Substitutions in an antibody Fv against mannose-6-phosphate isomerase

The starting design was an antibody Fv positioned against mannose-6-phosphate isomerase from unclassified Actinomycetes. All structures were computer models, and effects on binding were predicted from them rather than measured.

Target sequence: MGGLAQMDEVKAHVAHERDSEVEGWDGIVSWRTLLSADRTPTAGFTVGTAEIKAGSSVEGALHHHTHHEFYYFTSGNGSVYLDGVEEAVEPGAIVFVPGTMPHFVRNTGTETLCFLYAFATDEFAEVEYVFP

Starting design: VH: QVQLVQSGAEVKKPGASVKVSCKASGYTFTDYGMEWVRQAPRQGLEWMGEIQPSGNTKRLNQKFKDRVTMTRDTSTSTVYMELSSLRSEDTAVYYCARSKYGIPLDYWGQGTLVTVSS VL: DIVMTQTPLSLSVTPGQPASISCRSSQSLLNSNGNTFLYWYLHKPGQPPQLLIYEASNRFSGVPDRFSGSGSGTDFTLKISRVEAEDVGVYYCMQSFEMLLTFGGGTKVEIK

Structure prediction before any mutation:
């Protein structure tokens, strides 16, 4: 039996992105939240998949938040801006973004850039995006 | 019954600021973005920006980015738009409208007339 | 910025007759997933704007089936099969393909 009542509510969970709502900004970036404590019986991770269309603008995309984040790229070609440095990414790349670091993701290819994102926190609503 | 109820009409002098509220009901507030659109007399519709209650994410029309502030209060299901350094050209009806990916601006508030008189 | 151009600027229509409104975007509104981010709104006198058509061709909840949208890429059309008195107002197309949302200049529909 679990220790605290809250721990008894956290359990093994299997999800598929087809069952999650599409969120985002039309024509710019879309995402599906797969793990978030307000929606799944999980803790410690907020995880989803994201897509950035070819030719998307990065105007207004620069931001930061206090939680650590990582990206794992699954298809397409792009780059990640990290506090003044832009690093190329391709399928199989992983990028760790420390909390408070200004960053954005750019599609540099001709196909949709697809990646997993993860925040080190229980749910998406805890992530406060700060824009310059 | 989705409802967006905005604050009342305002009359302002040039250089002042105005803060318009938009109170949402009839849906889960944090599931939808909220956008602001204005219409000046005899003009079309002009998008000003969006705030998403989840993660407090914003995007703004660059025309307004230094003069517009959008905030939200999830405890009252209310979004605020503040426009500063008002000019006579800012005289318009200001609308809030709800959005979700693929279906933007689906339900609109009643509008708030802001008049900037010299 | 994506420029949205509507024609005509105004229409005067006999009740029961069809109406057709054209909208052209300065660039394609079709994303790589096959979504087309083109929308139609009606601004009736004394009311806030209301959504009619989302993603070029889908009628929003409660919109009568006399309204239909079509088109792809850069060229879009809103049709009203039989115009009624309640259809009077200004029709706007809008794109959400990029960060800056832009509207067409509007098409005023009046009853003759």
């Amino acid at each position: 039996m679990g220790g605290l009542a809250q721990m008894d509510e956290v359990k093994a969970h299997v999800a598929h992105e087809r069952d999650s709502e599409v969120e985002g900004w039309d024509g710019i970036v879309s995402w599906r939240t797969l793990l978030s404590a307000d929606r799944t019986p999980t803790a410690g991770f907020t995880v989803g998949t994201a897509e950035i269309k070819a030719g998307s603008s990065v105007e207004g995309a620069l931001h930061h938040h206090t939680h650590h984040e990582f990206y794992y790229f699954t298809s397409g070609n792009g780059s990640v801006y990290l506090d003044g440095v832009e690093e190329a990414v391709e399928p199989g790349a992983i990028v760790f973004v420390p909390g408070t670091m200004p960053h954005f993701v750019r599609n540099t290819g001709t196909e949709t850039l697809c990646f997993l994102y993860a925040f080190a926190t229980d749910e998406f609503a805890e992530v406060e995006y700060v824009f310059p | 019954q989705v409802q967006l109820v905005q604050s009342g009409a305002e009359v302002k002098k040039p250089g002042a600021s105005v803060k318009v509220s938009c109170k949402a009901s009839g849906y889960t507030f944090t599931d939808y973005g909220m956008e602001w659109v204005r219409q000046a007399p005899r003009q079309g519709l002009e998008w000003m920006g969006e705030i998403q209650p989840s993660g407090n994410t914003k995007r703004l029309n660059q025309k307004f980015k230094d003069r517009v502030t959008m905030t939200r209060d999830t405890s009252t299901s209310t979004v605020y738009m503040e426009l500063s350094s008002l000019r006579s050209e800012d005289t318009a009806v200001y609308y809030c409208a709800r959005s979700k990916y693929g279906i933007p601006l689906d339900y609109w508030g009643q509008g708030t007339l802001v008049t900037v008189s010299s | 910025d994506i420029v949205m151009t509507q024609t005509p600027l105004s229409l005067s229509v006999t009740p029961g007759q069809p109406a057709s409104i054209s909208c052209r975007s300065s660039q394609s509104l079709l994303n790589s997933n096959g979504n087309t981010f083109l929308y139609w709104y009606l601004h009736k006198p004394g009311q806030p704007p209301q959504l009619l058509i989302y993603e070029a061709s889908n009628r929003f909840s409660g919109v009568p089936d006399r309204f239909s949208g079509s088109g792809s890429g850069t060229d879009f059309t809103l049709k009203i099969s039989r115009v009624e008195a309640e259809d009077v107002g200004v029709y706007y197309c809008m794109q959400s393909f990029e960060m800056l949302l832009t509207f067409g200049g509007g098409t005023k529909v009046e009853i003759k």

Numbering is sequential along each chain. Antibody residues are marked heavy or light, and all others belong to the target.

Heavy Tyr101 in CDR-H3 lay along Val22 to Asp26 and against Ser30. Asp26 formed hydrogen bonds with light Tyr39, light Ser96 and the backbone of heavy Gly102, while light Phe37 covered Asp26 and Gly27. Trp25 hydrogen-bonded to heavy Glu50 and touched heavy Arg59 and light Met99. Heavy Thr57 rested on Tyr129.

The first mutant carried light N31D and N33E in CDR-L1, and the predicted effect was positive. Both asparagines had only grazed Lys53, whereas both carboxylates formed salt bridges with it. Light Glu33 also hydrogen-bonded to Thr112. Pairing with the lysine probably outweighed the approach of light Glu33 to the similarly charged Glu51. This mutant became the parent sequence.

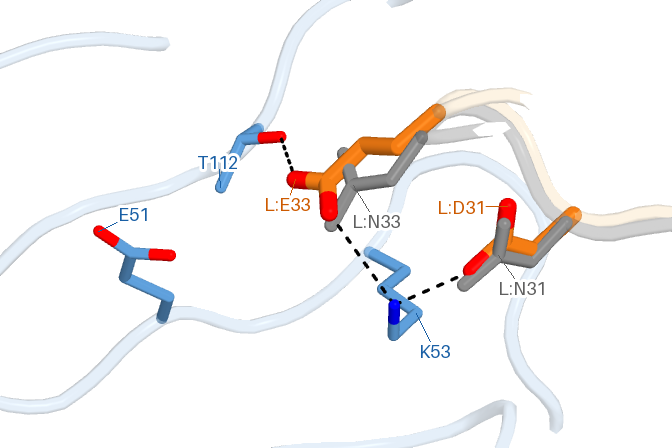
Light N31D and N33E, with old side chains in gray overlaid on the new pose, new ones in orange, and target Glu51, Lys53 and Thr112 in blue. These views use one predicted model apiece and draw its polar contacts as dashes; the text counts only contacts that most of the models share.

Heavy P53K and S54N with light F37L were expected to enhance affinity. In CDR-H2, the proline had scarcely reached Glu23. Heavy Lys53 lay against it and formed a salt bridge with Glu21, apparently suiting this acidic stretch despite nearby Arg39. Heavy Asn54 settled on Ala125, and light Leu37 kept the contact with Asp26 but not Gly27. All three substitutions were carried forward, their separate contributions unknown.

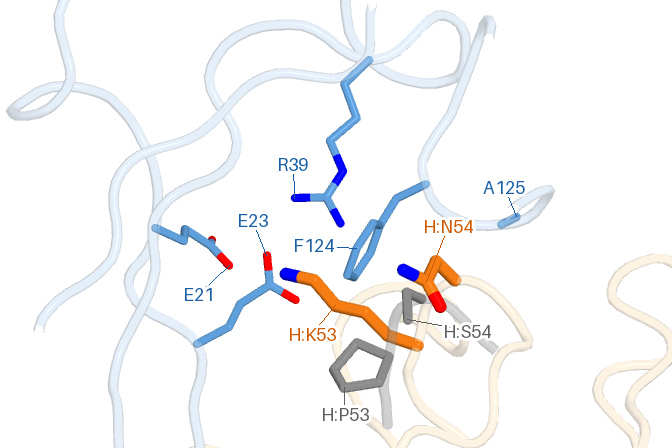
Heavy P53K and S54N near target Glu21, Glu23, Arg39 and Ala125.

Heavy K58L and G102H with light S32Y were predicted to be severely damaging. The model could not place this mutant reliably, so its contacts were unknown. Previously, heavy Lys58, heavy Gly102 and light Ser32 had hydrogen-bonded to Val127, Asp26 and Ala54, respectively. Rings in place of the two small residues may have crowded the interface. The parent sequence was kept.

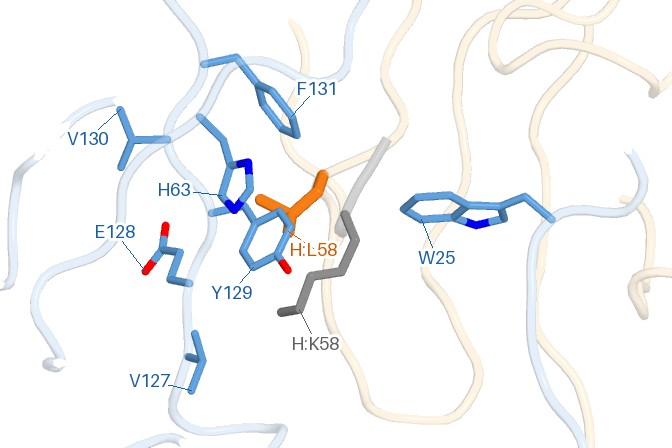
Heavy K58L, overlaid on the earlier pose, near target Trp25, Val127 and Tyr129.

Heavy G102N with light S32V and E33R made the Fv far less likely to bind, by the model, and was discarded. Again no dependable pose emerged. Valine removed the hydroxyl beside Ala54, arginine may have repelled Lys53, and asparagine may not have fitted where glycine approached Asp26.

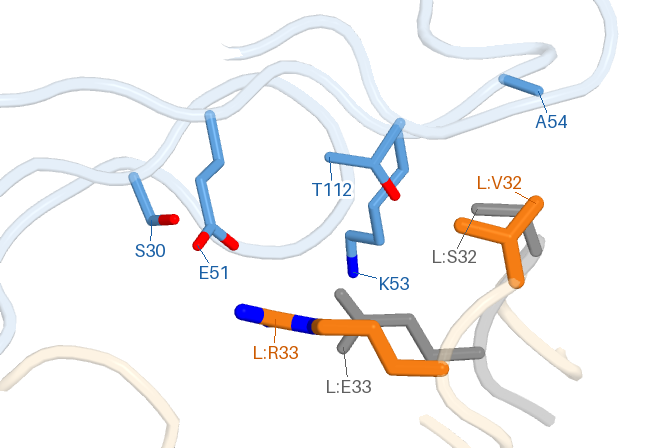
Light S32V and E33R near target Glu51, Lys53 and Ala54.

For heavy N56H with light L37Y and M99F, the predicted effect was negative. Light Met99 in CDR-L3 had touched Trp25, Ile28, Gly60 and Ala61, but phenylalanine retained only Gly60, suggesting that a flexible chain followed this surface better. Heavy His56 preserved the hydrogen bond to Ala125 and light Tyr37 added one to Lys53, while heavy Lys58 lost contacts with Trp25, Phe124 and Val127. None of the substitutions was retained.

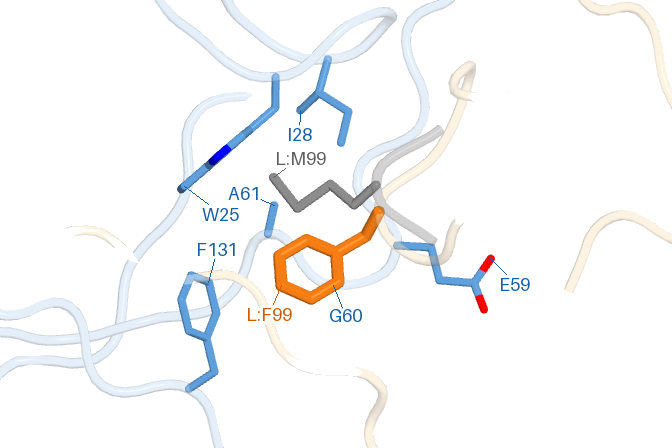
Light M99F near target Trp25, Ile28, Gly60 and Ala61.

Heavy Q52F and Y101F were expected to reduce affinity sharply and were dropped. Heavy Phe52 leaned on Trp31, which glutamine had only brushed, and heavy Phe101 kept the tyrosine's packing. Nearby, heavy Asn56 lost its packing against Ala125, as did heavy Lys58 against Trp25 and Phe124. CDR-H2 may have shifted, but the contacts did not fully explain so large an effect.

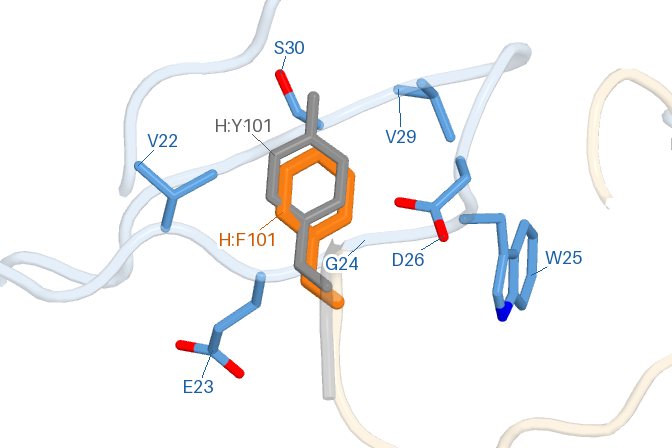
Heavy Y101F along target Val22 to Asp26 and Ser30.

Heavy N54L with light L37Y was predicted to be neutral. Heavy Leu54 added contact with Phe124 alongside Ala125, and light Tyr37 sat on Asp26 as leucine had. Hydrogen bonds gained and lost around CDR-H2 perhaps cancelled out. The parent sequence stood.

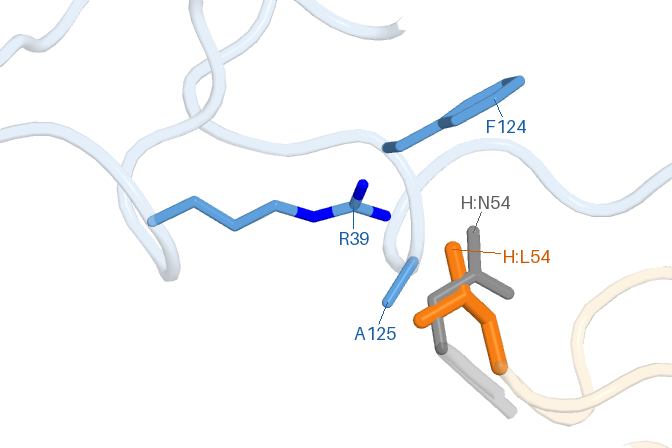
Heavy N54L near target Arg39, Phe124 and Ala125.

Heavy T57I with light S96T was predicted to be beneficial. In the parent sequence, heavy Thr57 only skimmed Tyr129 and Phe131. Isoleucine nestled against both, as well as Trp25, Trp31 and Phe124, a plausible match of a nonpolar side chain to an aromatic patch. Light Thr96 traded serine's hydrogen bond to Asp26 for one between its backbone and that of Gly27. Heavy Asn54 also gained hydrogen bonds to Glu23 and Arg39. Both substitutions entered the parent sequence.

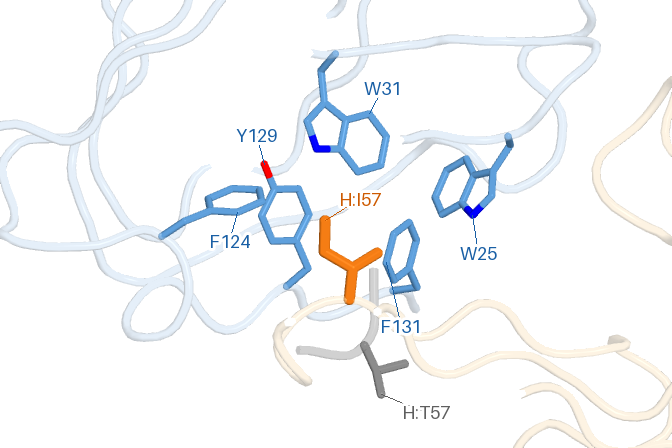
Heavy T57I near target Trp25, Trp31, Phe124, Tyr129 and Phe131.

Heavy D31E and N56P were predicted to be deleterious and were not kept. Heavy Asn56 had hydrogen-bonded to the backbones of Phe124, Val127 and Tyr129. Proline, which cannot donate hydrogen bonds, merely rested on Ala125, Val127 and Glu128, and the salt bridge from heavy Lys58 to Glu128 disappeared. In CDR-H1, heavy Glu31 left a negative charge beside Glu21, as aspartate had.

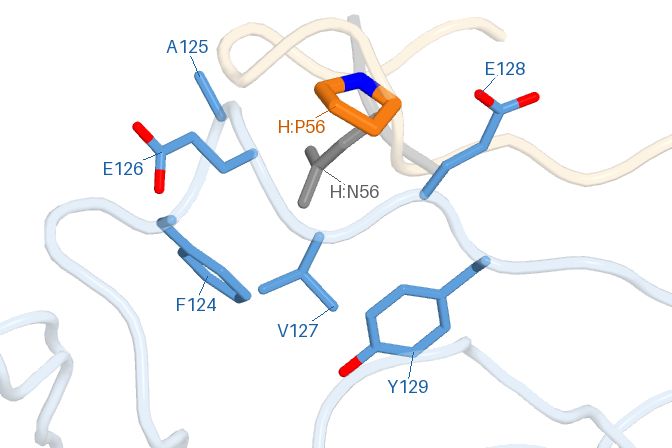
Heavy N56P beside target Phe124 to Tyr129.

Heavy N56D with light E33F had a strongly negative predicted effect, leaving the parent sequence unchanged. No trustworthy pose was available to inspect. Aspartate lacks the amide that probably donated hydrogen bonds to the target backbone, and phenylalanine removed a negative charge beside Lys53. Either could have mattered.

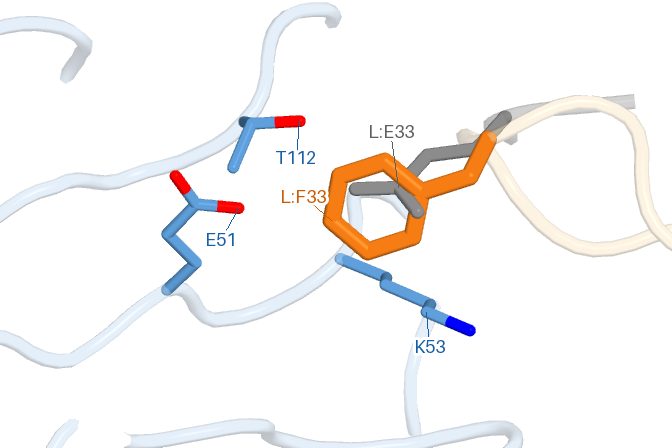
Light E33F, overlaid on the earlier pose, near target Glu51, Lys53 and Thr112.

The mutant with heavy N56S and light E33N and T96G was much less likely to bind, by the model, and was set aside. Each smaller residue made only glancing contact. Heavy Ser56 lost the bonds to the target backbone, light Asn33 withdrew from Lys53, and light Gly96 lost the bond to Gly27. The interface seemed to loosen on both chains.

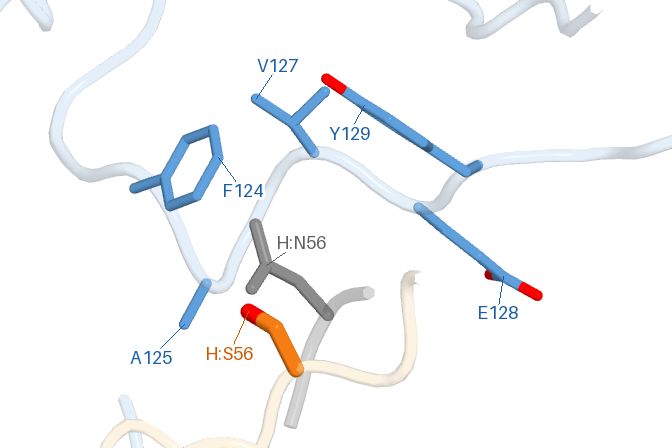
Heavy N56S near target Phe124, Ala125, Val127 and Tyr129.

Heavy N56I and Y101F were predicted to be highly deleterious and were rejected. Isoleucine touched Phe124, Ala125 and Tyr129 without asparagine's hydrogen bonds. Phenylalanine again preserved the ring's packing but lacked the hydroxyl that, in this parent sequence, bonded to Lys53. Nonpolar contact apparently could not replace these polar links.

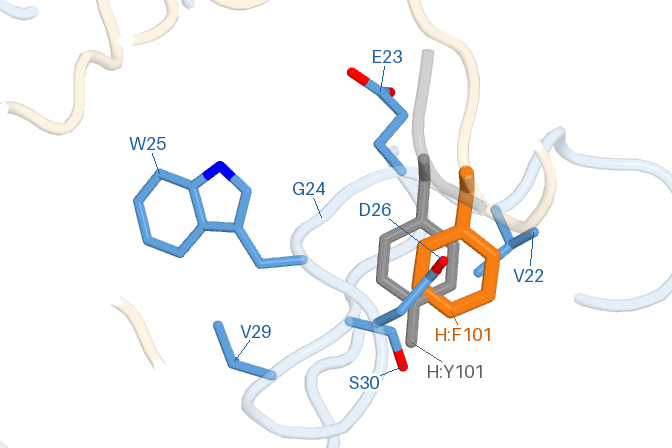
Heavy Y101F near target Val22, Trp25, Asp26 and Ser30.

Heavy Y101R with light Y39H was expected to reduce affinity. Arginine gave up the ring's contacts with Glu23, Trp25 and Asp26 and brought positive charge close to Lys53. Light His39, probably too short, lost tyrosine's hydrogen bond to Asp26. Neither substitution went forward.

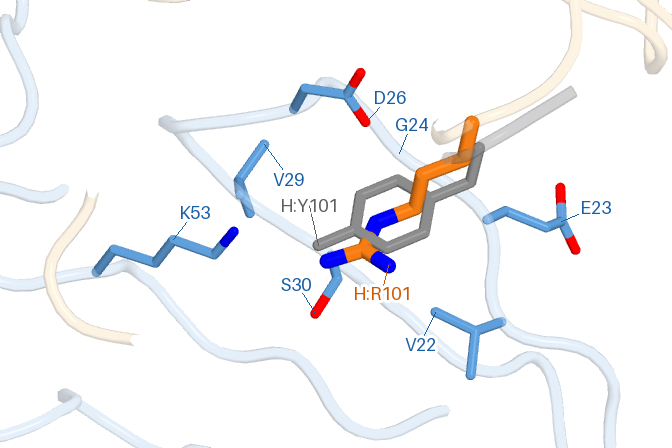
Heavy Y101R near target Val22, Gly24, Ser30 and Lys53.

Heavy G55R and K58R with light L37H were predicted to be damaging, so the parent sequence remained. Heavy Arg55 found no lasting partner where glycine had grazed Glu128, and heavy Arg58 lost the salt bridge to Glu128 despite conserving the charge. Light His37 added contact with Gly27, which seemingly did not offset the disturbance in CDR-H2.

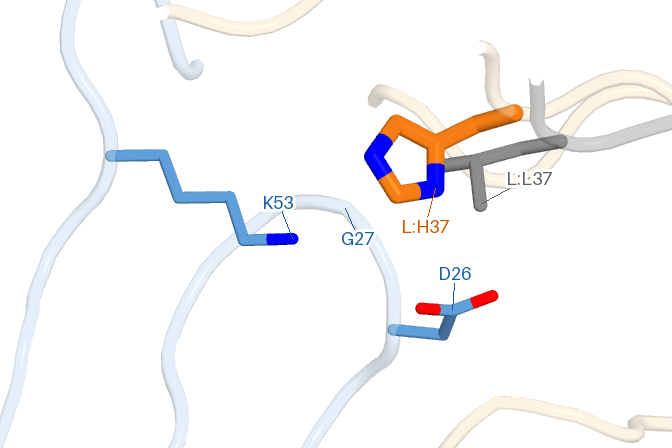
Light L37H near target Asp26, Gly27 and Lys53.

Heavy K58F and G102N were expected to reduce affinity greatly and were not adopted. Phenylalanine exchanged the Glu128 salt bridge for contact with Trp31 and Tyr129, and heavy Asn102 lost the backbone hydrogen bond to Asp26. As with the earlier replacements of this glycine, lack of room was a plausible cause, though accompanying substitutions left it unproven.

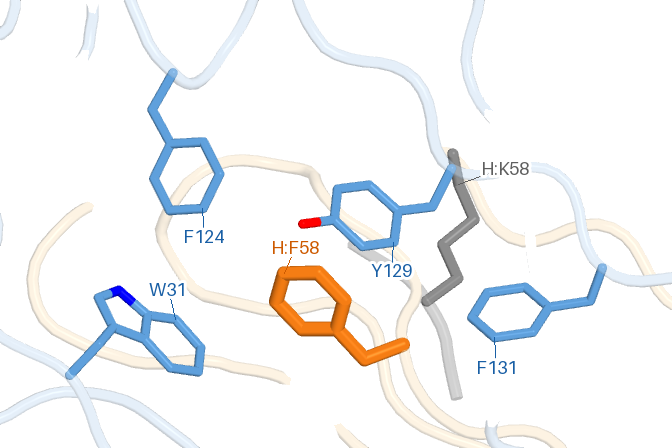
Heavy K58F, with the old binder overlaid on the new pose, near target Trp31 and Tyr129.

Heavy N54D with light S32D was predicted to be tolerated, with no clear gain. Heavy Asp54 formed a salt bridge with Arg39 but sat near the acidic Glu23 and Asp38, so attraction and repulsion may have balanced. Light Asp32 kept the bond to Ala54 and added contact with Lys53. The parent sequence was retained.

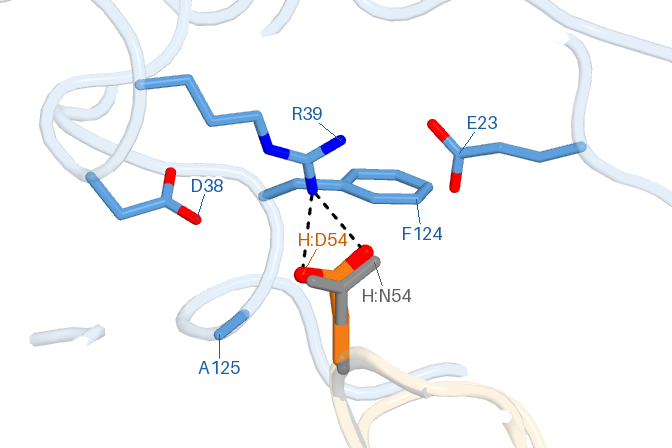
Heavy N54D near target Glu23, Asp38 and Arg39.

The best design combined heavy P53K, S54N and T57I with light N31D, N33E, F37L and S96T. It was far more likely to bind than the starting design, by the model, and its interface was predicted with confidence.

Final design: VH: QVQLVQSGAEVKKPGASVKVSCKASGYTFTDYGMEWVRQAPRQGLEWMGEIQKNGNIKRLNQKFKDRVTMTRDTSTSTVYMELSSLRSEDTAVYYCARSKYGIPLDYWGQGTLVTVSS VL: DIVMTQTPLSLSVTPGQPASISCRSSQSLLDSEGNTLLYWYLHKPGQPPQLLIYEASNRFSGVPDRFSGSGSGTDFTLKISRVEAEDVGVYYCMQTFEMLLTFGGGTKVEIK

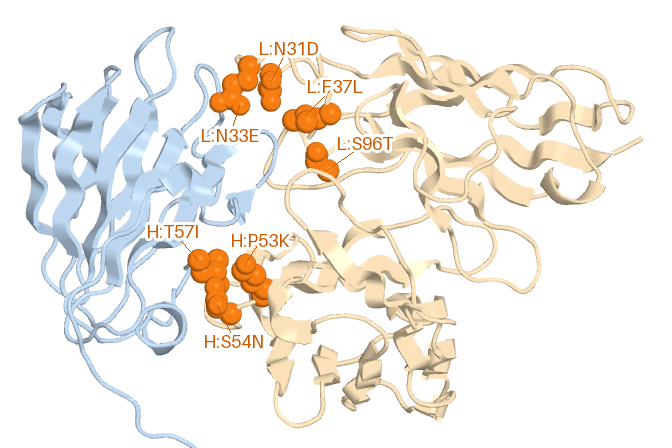
The final complex, with the target in pale blue, the binder in pale orange and side chains changed from the start as orange spheres.

Because substitutions came in groups, preferences at single positions were inferences. The predictions favored enclosing the target's Val22 to Gly27 segment with heavy Tyr101, heavy Gly102, light Tyr39 and light Thr96, with flexible light Met99 beside Trp25. In CDR-H2 they favored nonpolar heavy Ile57 on the aromatic patch, the amide of heavy Asn56 against the target backbone, and heavy Lys53 and heavy Lys58 facing glutamates. Acidic residues at light 31 and 33 suited target Lys53, while heavy 54 and light 37 accepted some variety. The predictions disfavored combinations that enlarged heavy Gly102, replaced heavy Tyr101, heavy Asn56 or heavy Lys58, or removed negative charge beside target Lys53, even when new packing appeared in return.